Antibody Fv substitutions at a surface of an Aerococcus urinae glutaredoxin family protein

The site on this glutaredoxin family protein from Aerococcus urinae posed a mixed chemical problem. Its loops presented prolines, a phenylalanine and exposed backbone groups, while charged side chains lay on the neighboring helices and strands. An antibody Fv had to cover the nonpolar parts without leaving polar groups buried and unpaired. All structures and changes in binding described here came from computation, and none was measured in a laboratory.

Target sequence: MRKERWSMKKVIVYSKLSCPACLSVKSYIEGKGFEYIERDITVYEEEFLSLGYRSVPVIVIDGHEPIVGFNPIALEQALEGLENE

Starting Fv: VH: QVQLQESGPGLVKPSETLSLTCTVSGYSIISGHIWGWIRQPPGKGLEWIGSITHDGLTFYNPSLKTRVTISVDTSKNQFSLKLSSVTAADTAVYYCARLEYYESDYYLNSDYAFDIWGQGTMVTVSS VL: QSALTQPPSASGSPGQSVTISCTGTSSDIGEDQPVSWYQQHPGKAPKLMIYEDSKASSGVPDRFSGSKSGNTASLTVSGLQAEDEADYYCSSLGDALMQVFGGGTKLTVL

In silico complex, binder last:
């Protein structure tokens, strides 16, 4: 399998198991037709904490401030930005 | 002040569709939040029906999912509930409410709770 | 997919304290899921009292406090007053922000 790293914009979802809002965020992103990388915070703890947050979900989209929680307005705006770039 | 107000017919015949609208004033639906419907049969507890985002993503109670449609009309600052094939068991007070987000200091999971509720509207299903 | 269990009733005299419990599974309440509490007077809409287990919503008196231990959340009403007579519901989140409510507790002030 080959990854096309430099040809794709990244959507990263920091999540964990048993996370209701994480499920909602993933459904929203999928429903808009975007792919995302899921990072379980039990594996990515140091990276996650370096963002300055302690709860999930946190969504990092290239060129945008991190989005905390399931925030449909912020997600909509950030995902539209990816389409235009 | 933010206010939510339910409206719609208070009497619905069995097998027909219950249809309600929530009008939001003092706050724009597209400014944020998630919008929900909750019901309460007379003398009984609260039951979440479903919720919707400003751009139409819906979340439904699995026990009602096959009969529920929630929709939003941002131009009217309203969201609506339709419940099809009603029976006497659907007789209840129906509330609309705003779901607020709370970042947690203690838990890895974020919190959400309904911080503003409408007054409620009684819907009776009469055969 | 879970039910939150509350006692159907509770009572206390003016000035005393009353604690209402809300018990679920570890996935419903445990250390992972914040719990909220709602107060409902007869004929009125519910009012959010407590979120995140223990944080008071805007305008809620200090005599309302929440806590959690294991799979049980608790709402304590201290300095009990006549207007505290109401139904109280706990709530937590299920999958995809499904809202799960307890069966409710009728608090009587004697």
């Amino acid at each position: 399998m080959r990854k096309e790293r430099w040809s794709m914009k990244k959507v990263i979802v920091y999540s964990k198991l048993s996370c209701p809002a994480c499920l909602s965020v993933k459904s929203y992103i999928e429903g808009k037709g975007f792919e995302y990388i899921e990072r379980d915070i039990t594996v990515y703890e140091e990276e996650f904490l370096s963002l300055g947050y302690r709860s999930v979900p946190v969504i990092v989209i290239d060129g945008h401030e991190p989005i905390v929680g399931f925030n449909p307005i912020a997600l909509e705006q950030a995902l539209e930005g990816l389409e235009n770039e | 002040q933010v206010q939510l107000q339910e409206s719609g017919p208070g009497l619905v015949k069995p097998s027909e569709t219950l249809s309600l609208t929530c009008t939001v004033s003092g706050y724009s639906i597209i400014s944020g939040h998630i919008w929900g419907w909750i019901r309460q049969p007379p003398g009984k507890g609260l039951e979440w029906i479903g919720s919707i985002t400003h751009d139409g993503l819906t979340f439904y109670n699995p026990s009602l999912k096959t009969r529920v449609t929630i929709s939003v009309d941002t131009s009217k600052n309203q969201f609506s509930l339709k419940l099809s094939s009603v029976t006497a068991a659907d007789t209840a007070v129906y509330y609309c409410a705003r779901l607020e987000y709370y970042e947690s200091d203690y838990y890895l999971n974020s919190d959400y709770a309904f911080d503003i509720w409408g007054q409620g509207t009684m819907v009776t299903v009469s055969s | 997919q879970s039910a939150l269990t509350q006692p159907p009733s509770a009572s206390g005299s003016p000035g005393q304290s009353v604690t209402i419990s809300c018990t679920g599974t570890s996935s419903d309440i445990g250390e992972d899921q914040p719990v909220s509490w709602y107060q409902q007077h007869p004929g009125k809409a519910p009012k959010l009292m407590i979120y995140e287990d223990s944080k008071a919503s805007s305008g809620v008196p200090d005599r309302f406090s929440g806590s959690k231990s294991g799979n049980t959340a608790s709402l304590t009403v201290s300095g009990l007053q006549a207007e505290d007579e109401a139904d109280y519901y706990c709530s937590s989140l299920g999958d995809a922000l499904m809202q799960v409510f307890g069966g409710g507790t009728k608090l009587t002030v004697l």

Residues were numbered sequentially along each chain, not by an antibody numbering scheme. Each variant was made from, and compared with, the best design up to that point, called the parent.

Light-chain Q33N shortened a CDR-L1 glutamine that lay against target P20. The variant looked like neither a better nor a worse binder than the parent in the prediction, and was not kept. The asparagine made no lasting contact with the target, suggesting that the glutamine's contact had contributed little.

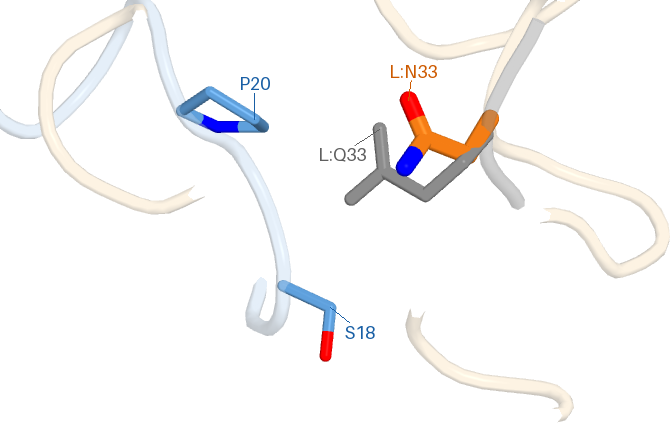
Light-chain Q33N near target S18 and P20, with the old side chain in gray, the new one in orange and target residues in blue. Only one of the repeated predictions is pictured each time, with dashes for its possible hydrogen bonds; a bond that most other predictions lack is treated as absent in the text.

Heavy-chain I34F replaced a CDR-H1 isoleucine that rested on target F70. Predicted affinity improved, and the variant became the parent. The phenylalanine reached both F70 and P72 of the target. Neighboring heavy-chain H33 gained a hydrogen bond to target N71 and packing against N71 and P72, while heavy-chain T53 lost contact with F70. Aromatic rings pack well against other rings, including proline, so the larger side chain probably covered this patch more completely.

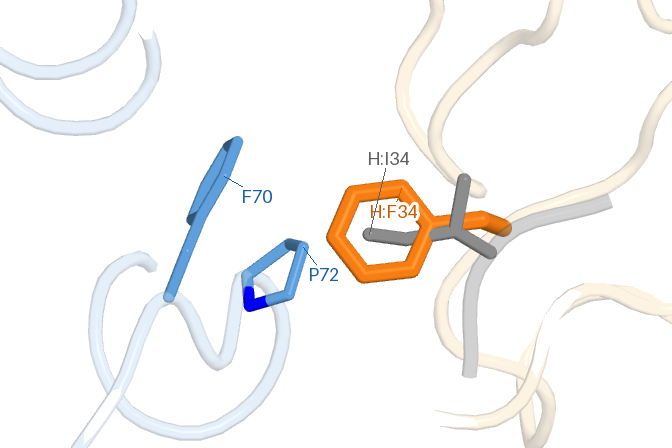
Heavy-chain I34F beside target F70 and P72.

Heavy-chain D55N was combined with heavy-chain L108V. In CDR-H2, D55 had hydrogen-bonded to target Y28 and formed a salt bridge with K32, despite lying near the like charge of E76. In CDR-H3, L108 had contacted target K16 and I41 and made a backbone hydrogen bond with V56. The pair presumably made the binder inferior to the parent in predicted binding. Both new residues only grazed the target, and light-chain contacts with target P20 and L23 were lost. Removing the charge or shortening the leucine could each have been responsible.

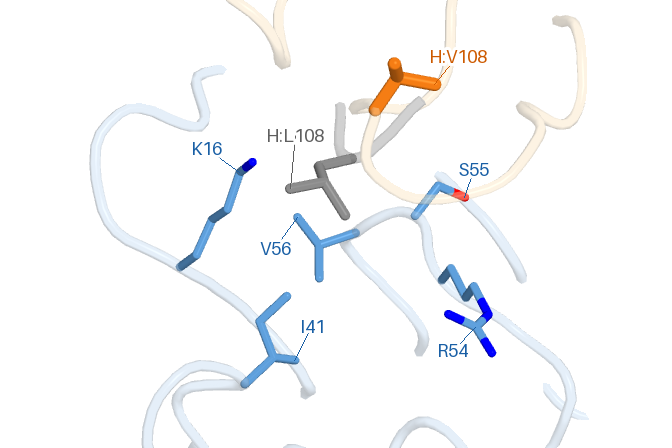
Heavy-chain L108V near target K16, I41 and R54 to V56.

Heavy-chain T53D, Y107G and N109L were introduced together. T53 had rested on target P72, and Y107 had brushed R54 and S55. N109 had hydrogen-bonded to target K16 and the S18 backbone while contacting C19 and P20. The set was predicted to strongly disfavor complex formation. No reliable binding geometry emerged, so the cause remained uncertain. A carboxylate beside proline and a more flexible CDR-H3 were both plausible liabilities.

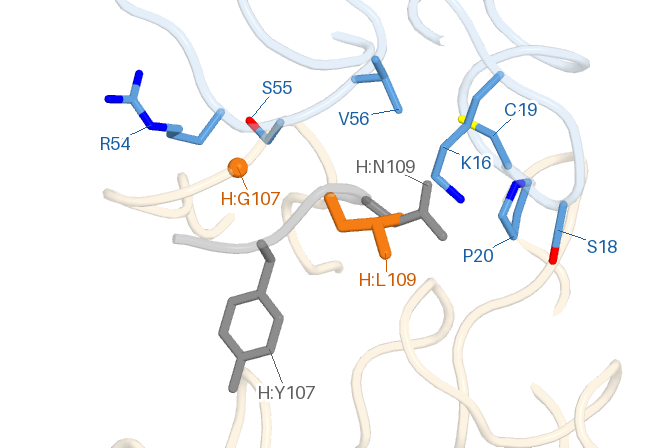
Heavy-chain N109L and Y107G overlaid on the parent's pose, near target K16, S18 to P20 and R54 to V56.

Heavy-chain T53S removed a methyl group from the residue against target P72, and light-chain L97I reshaped a CDR-L3 leucine touching target P20, A21 and F70. For predicted binding, the pair was highly detrimental, and the Fv could not be placed with confidence. Both changes were chemically conservative, which suggested that at least one position depended on precise shape.

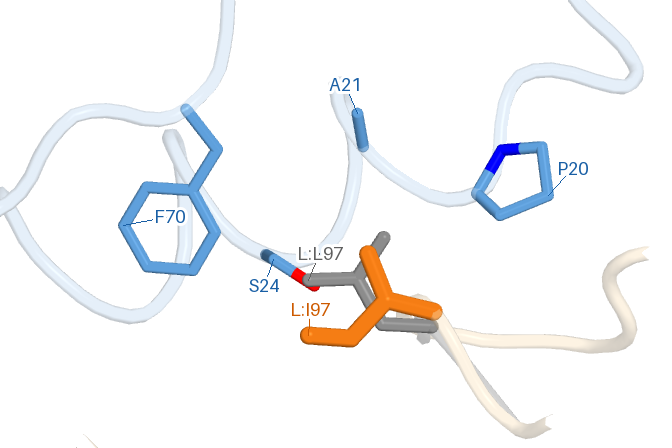
Light-chain L97I beside target P20, A21, S24 and F70.

Heavy-chain D55T replaced the aspartate paired with target Y28 and K32. It came with heavy-chain Y112F, at a tyrosine that contacted target A21 and hydrogen-bonded to the F70 backbone. The variant looked like a far worse binder than the parent in the prediction, and its pose was unresolved. Threonine cannot form a salt bridge and phenylalanine lacks the hydroxyl, so either missing polar interaction may have mattered.

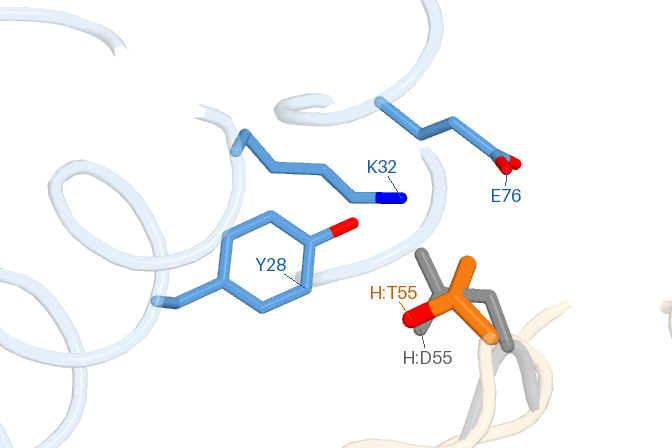
Heavy-chain D55T overlaid on the parent's pose, near target Y28, K32 and E76.

Heavy-chain Y101G removed a ring that only skimmed target V68 and F70, while light-chain L93F enlarged a residue against target P20. Predicted affinity was compromised. The glycine had no steady contact, and the phenylalanine still touched only P20. These contacts did not explain the decline, although the tyrosine may have supported the shape of CDR-H3.

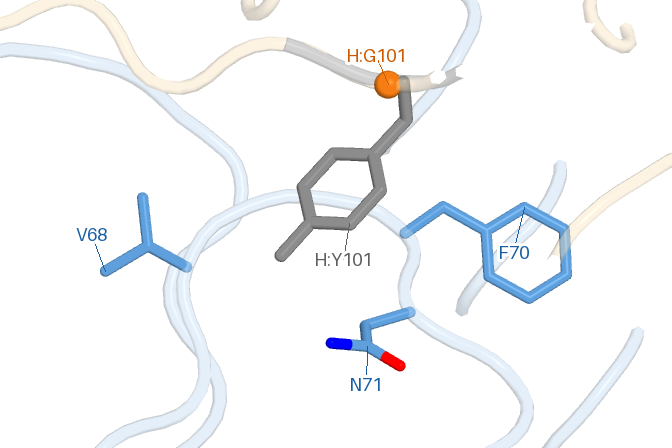
Heavy-chain Y101G near target V68, F70 and N71.

Heavy-chain N109F and S110T were combined with light-chain L93I. N109 had hydrogen-bonded to target K16 and S18, S110 had hydrogen-bonded to the target V56 backbone, and L93 had contacted target P20. In modelled binding, the variant was superior to the parent and replaced it. Heavy-chain F109 lay across target S18, C19, P20 and V56, T110 met G69, and L108 gained packing on V56. Light-chain I93 remained on P20.

Broader nonpolar coverage may have outweighed the lost hydrogen bonds, though no single substitution could be credited. The gain also came despite the loss of the salt bridge from light-chain D32 to target K16, and of contacts from light-chain D95 and L97 to target L23 and P20, respectively.

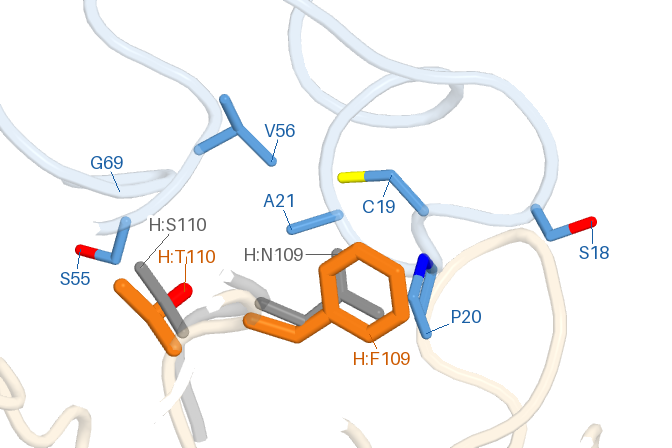
Heavy-chain N109F and S110T among target S18 to A21, S55, V56 and G69.

Heavy-chain L57F changed a CDR-H2 leucine against target Y28, and light-chain A96E changed an alanine whose backbone hydrogen-bonded to target P20. The pair was predicted to favor complex formation, and both substitutions were carried forward. Heavy-chain F57 spanned target S27, Y28 and F70. Light-chain E96 kept the backbone bond and added packing against target L23, with no salt bridge. Light-chain L97 regained target P20, while heavy-chain F59 left target S24. A ring linking two target aromatics offered a plausible explanation, but the glutamate's added reach may also have helped.

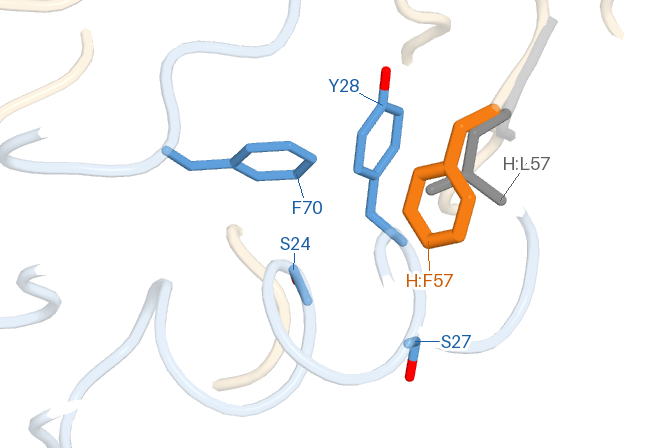
Heavy-chain L57F beside target S24, S27, Y28 and F70.

Heavy-chain I30M altered a residue at the fringe of target I73, and heavy-chain F34E replaced the ring on target F70 and P72. For binding to the target, the pair was computed to be severely detrimental, and no dependable pose was found. The glutamate was the likelier cause, since burying a charge against nonpolar rings is costly.

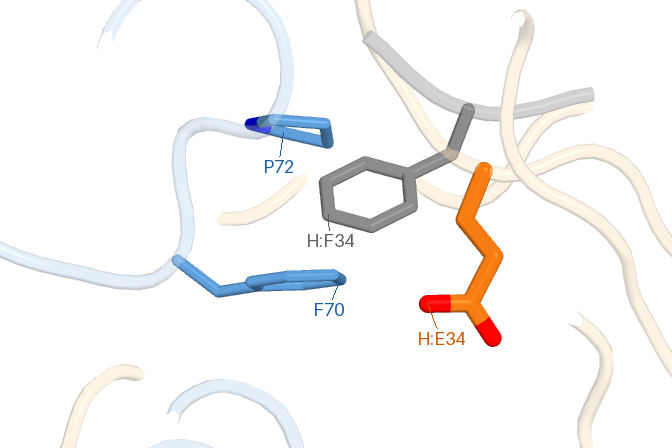
Heavy-chain F34E beside target F70 and P72.

Heavy-chain L108F enlarged the leucine that contacted target K16 and V56. Heavy-chain Y112D replaced the tyrosine that covered target A21 and F70 and bonded to the F70 backbone. The variant looked like a much weaker binder than the parent in the model, with no trustworthy placement. Aspartate was probably too short and too polar to stand in for tyrosine, and the added ring may have fitted poorly.

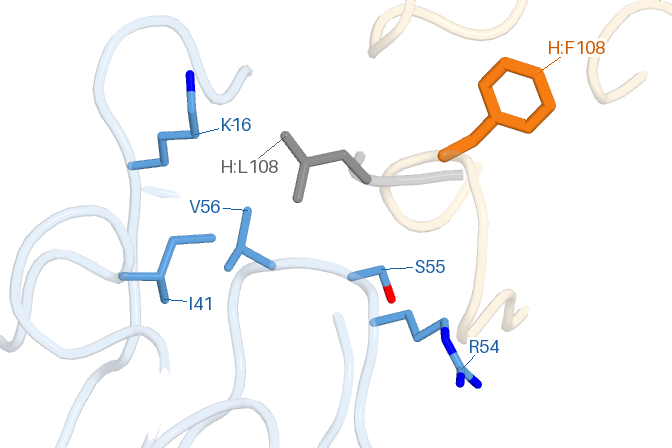
Heavy-chain L108F overlaid on the parent's pose, near target K16, I41 and R54 to V56.

Heavy-chain H33Y and F34D were made with light-chain G94P. H33 had hydrogen-bonded to target N71 and contacted P72 and I73, F34 had covered F70 and P72, and G94 had scarcely reached P20. Predicted affinity was severely compromised, and the binding geometry was uncertain. The result was again consistent with a penalty for acid at heavy-chain position 34, although the bulkier tyrosine or the rigid proline could have contributed.

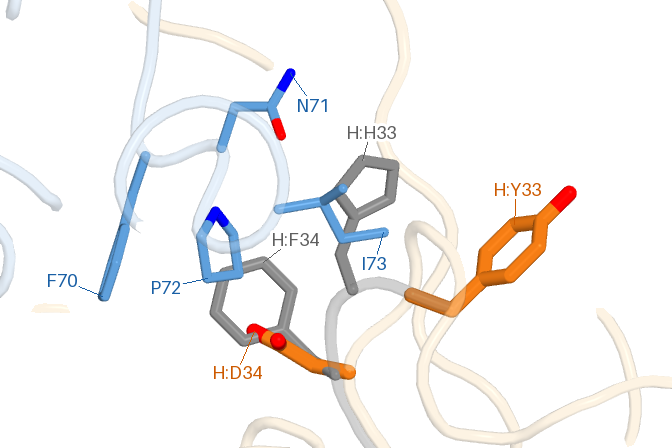
Heavy-chain H33Y and F34D overlaid on the parent's pose, beside target F70 to I73.

Heavy-chain H33R, heavy-chain D105K and light-chain G94K each introduced a positive charge. H33 had engaged target N71 to I73, whereas D105 and G94 had only brushed target R54 and P20, respectively. In predicted binding, the variant was far inferior to the parent. The arginine merely grazed target P72, and both lysines stayed marginal. Heavy-chain F57 and F109 also lost target F70 and P20, respectively. Loss of the compact histidine's hydrogen bond and packing was the most evident explanation.

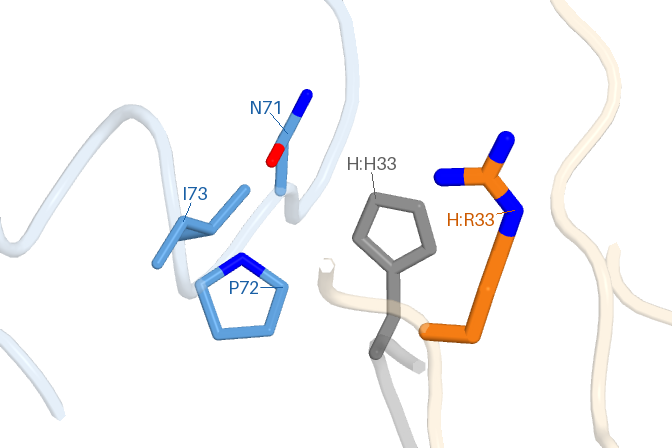
Heavy-chain H33R near target N71, P72 and I73.

Heavy-chain F34L, L108G and F109G reduced three side chains, which had covered target F70 and P72, K16 and V56, and S18 to P20 and V56, respectively. The set was expected to strongly disfavor complex formation. L34 and G109 made only slight contact, and the backbone hydrogen bond of position 108 moved from target V56 to G69. CDR-H3 appeared to have shifted, and its new bonds presumably could not compensate for the lost nonpolar surface.

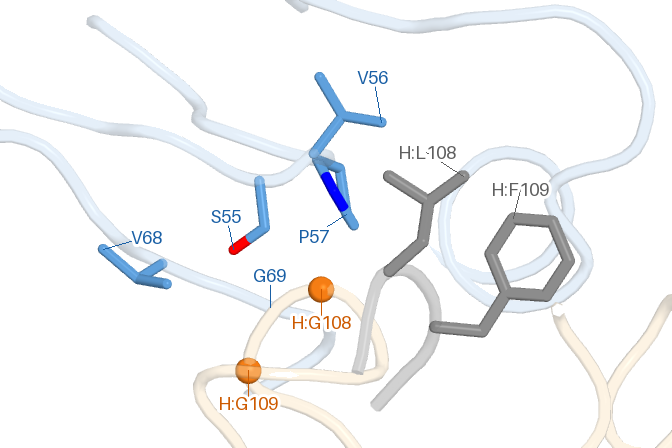
Heavy-chain L108G and F109G near target S55 to P57, V68 and G69, with the parent overlaid on the variant's pose.

Heavy-chain S104E and L108F were combined with light-chain I93T. S104 had skimmed target S55, L108 had held K16 and V56, and I93 had rested on P20. For predicted binding, the combination was highly detrimental. E104 made no steady contact, F108 only brushed target S55, and T93 barely reached P20. Heavy-chain F57 and Y112 also lost packing on target F70. The salt bridge from light-chain D32 to target K16 returned, but apparently could not offset the loss of packing and of the V56 backbone bond.

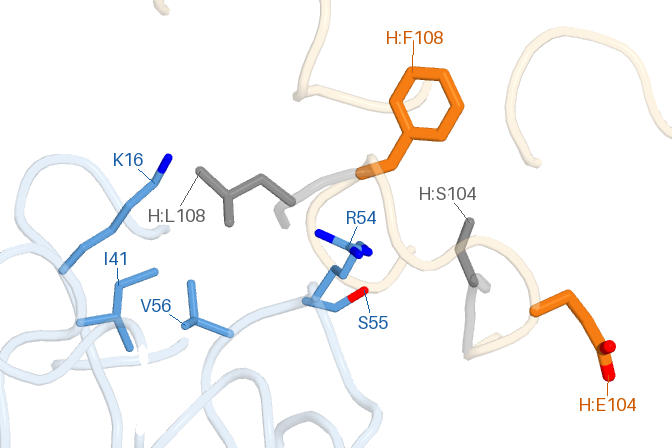
Heavy-chain L108F and S104E near target K16, I41 and R54 to V56.

Heavy-chain T110Y enlarged the residue against target G69. Light-chain L97F enlarged the leucine that touched target P20, A21 and F70 and made a backbone hydrogen bond with P20. The variant looked like a far poorer binder than the parent in the prediction. Y110 made extensive contact with target A21, S55 to P57, V68 and G69, including a hydrogen bond to the V56 backbone. However, F97 retained only F70, heavy-chain L108 lost K16 and its V56 bond, and heavy-chain F57 lost F70. The added bulk probably displaced neighbors that had fitted better.

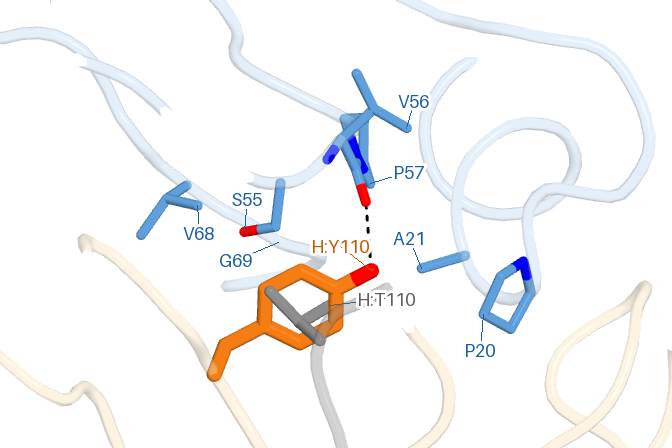
Heavy-chain T110Y among target P20, A21, S55 to P57, V68 and G69.

Heavy-chain D105E lengthened a residue at the edge of target R54, and heavy-chain L108P replaced the leucine bound to target K16 and V56. Predicted affinity was compromised. E105 had no lasting contact, P108 only grazed target S55, and heavy-chain F57 lost target F70. Target K16 gained contacts with heavy-chain F109 and light-chain D32. Proline has no backbone NH and restricts loop geometry, either of which could explain the missing V56 bond.

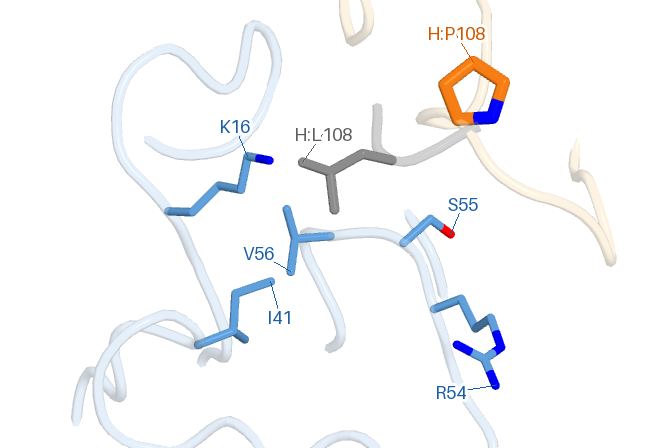
Heavy-chain L108P near target K16, I41 and R54 to V56.

The best design overall carried heavy-chain I34F, L57F, N109F and S110T with light-chain L93I and A96E. It was predicted to bind far better than the starting Fv, and its interface was modelled with confidence.

Final Fv: VH: QVQLQESGPGLVKPSETLSLTCTVSGYSIISGHFWGWIRQPPGKGLEWIGSITHDGFTFYNPSLKTRVTISVDTSKNQFSLKLSSVTAADTAVYYCARLEYYESDYYLFTDYAFDIWGQGTMVTVSS VL: QSALTQPPSASGSPGQSVTISCTGTSSDIGEDQPVSWYQQHPGKAPKLMIYEDSKASSGVPDRFSGSKSGNTASLTVSGLQAEDEADYYCSSIGDELMQVFGGGTKLTVL

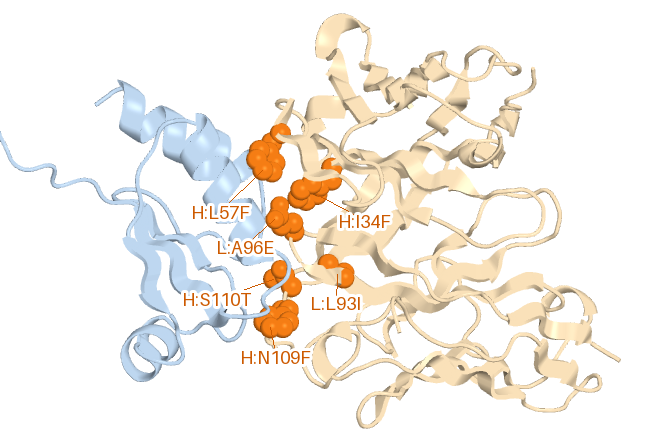
The final complex, with the target in pale blue, the binder in pale orange and side chains that differ from the start as orange spheres.

The predictions favored aromatic coverage of the target's ring-rich patches. Phenylalanine suited heavy-chain position 34 against target F70 and P72, position 57 against Y28 and F70, and position 109 across C19, P20 and V56, although only the first was tested alone. Around target P20, the favored design placed aliphatic residues at light-chain 93 and 97 and a backbone hydrogen bond at 96, whose glutamate reached target L23.

The predictions also favored retaining heavy-chain H33 at target N71, T53 at P72, D55 at Y28 and K32, L108 at V56, and Y112 at the F70 backbone. Every variant that altered these fared worse, though always alongside other substitutions. The changes to avoid, on the same evidence, were acids against the target F70 and P72 patch, glycine or proline in the contacting part of CDR-H3, and large rings at heavy-chain 108 and 110 or light-chain 97.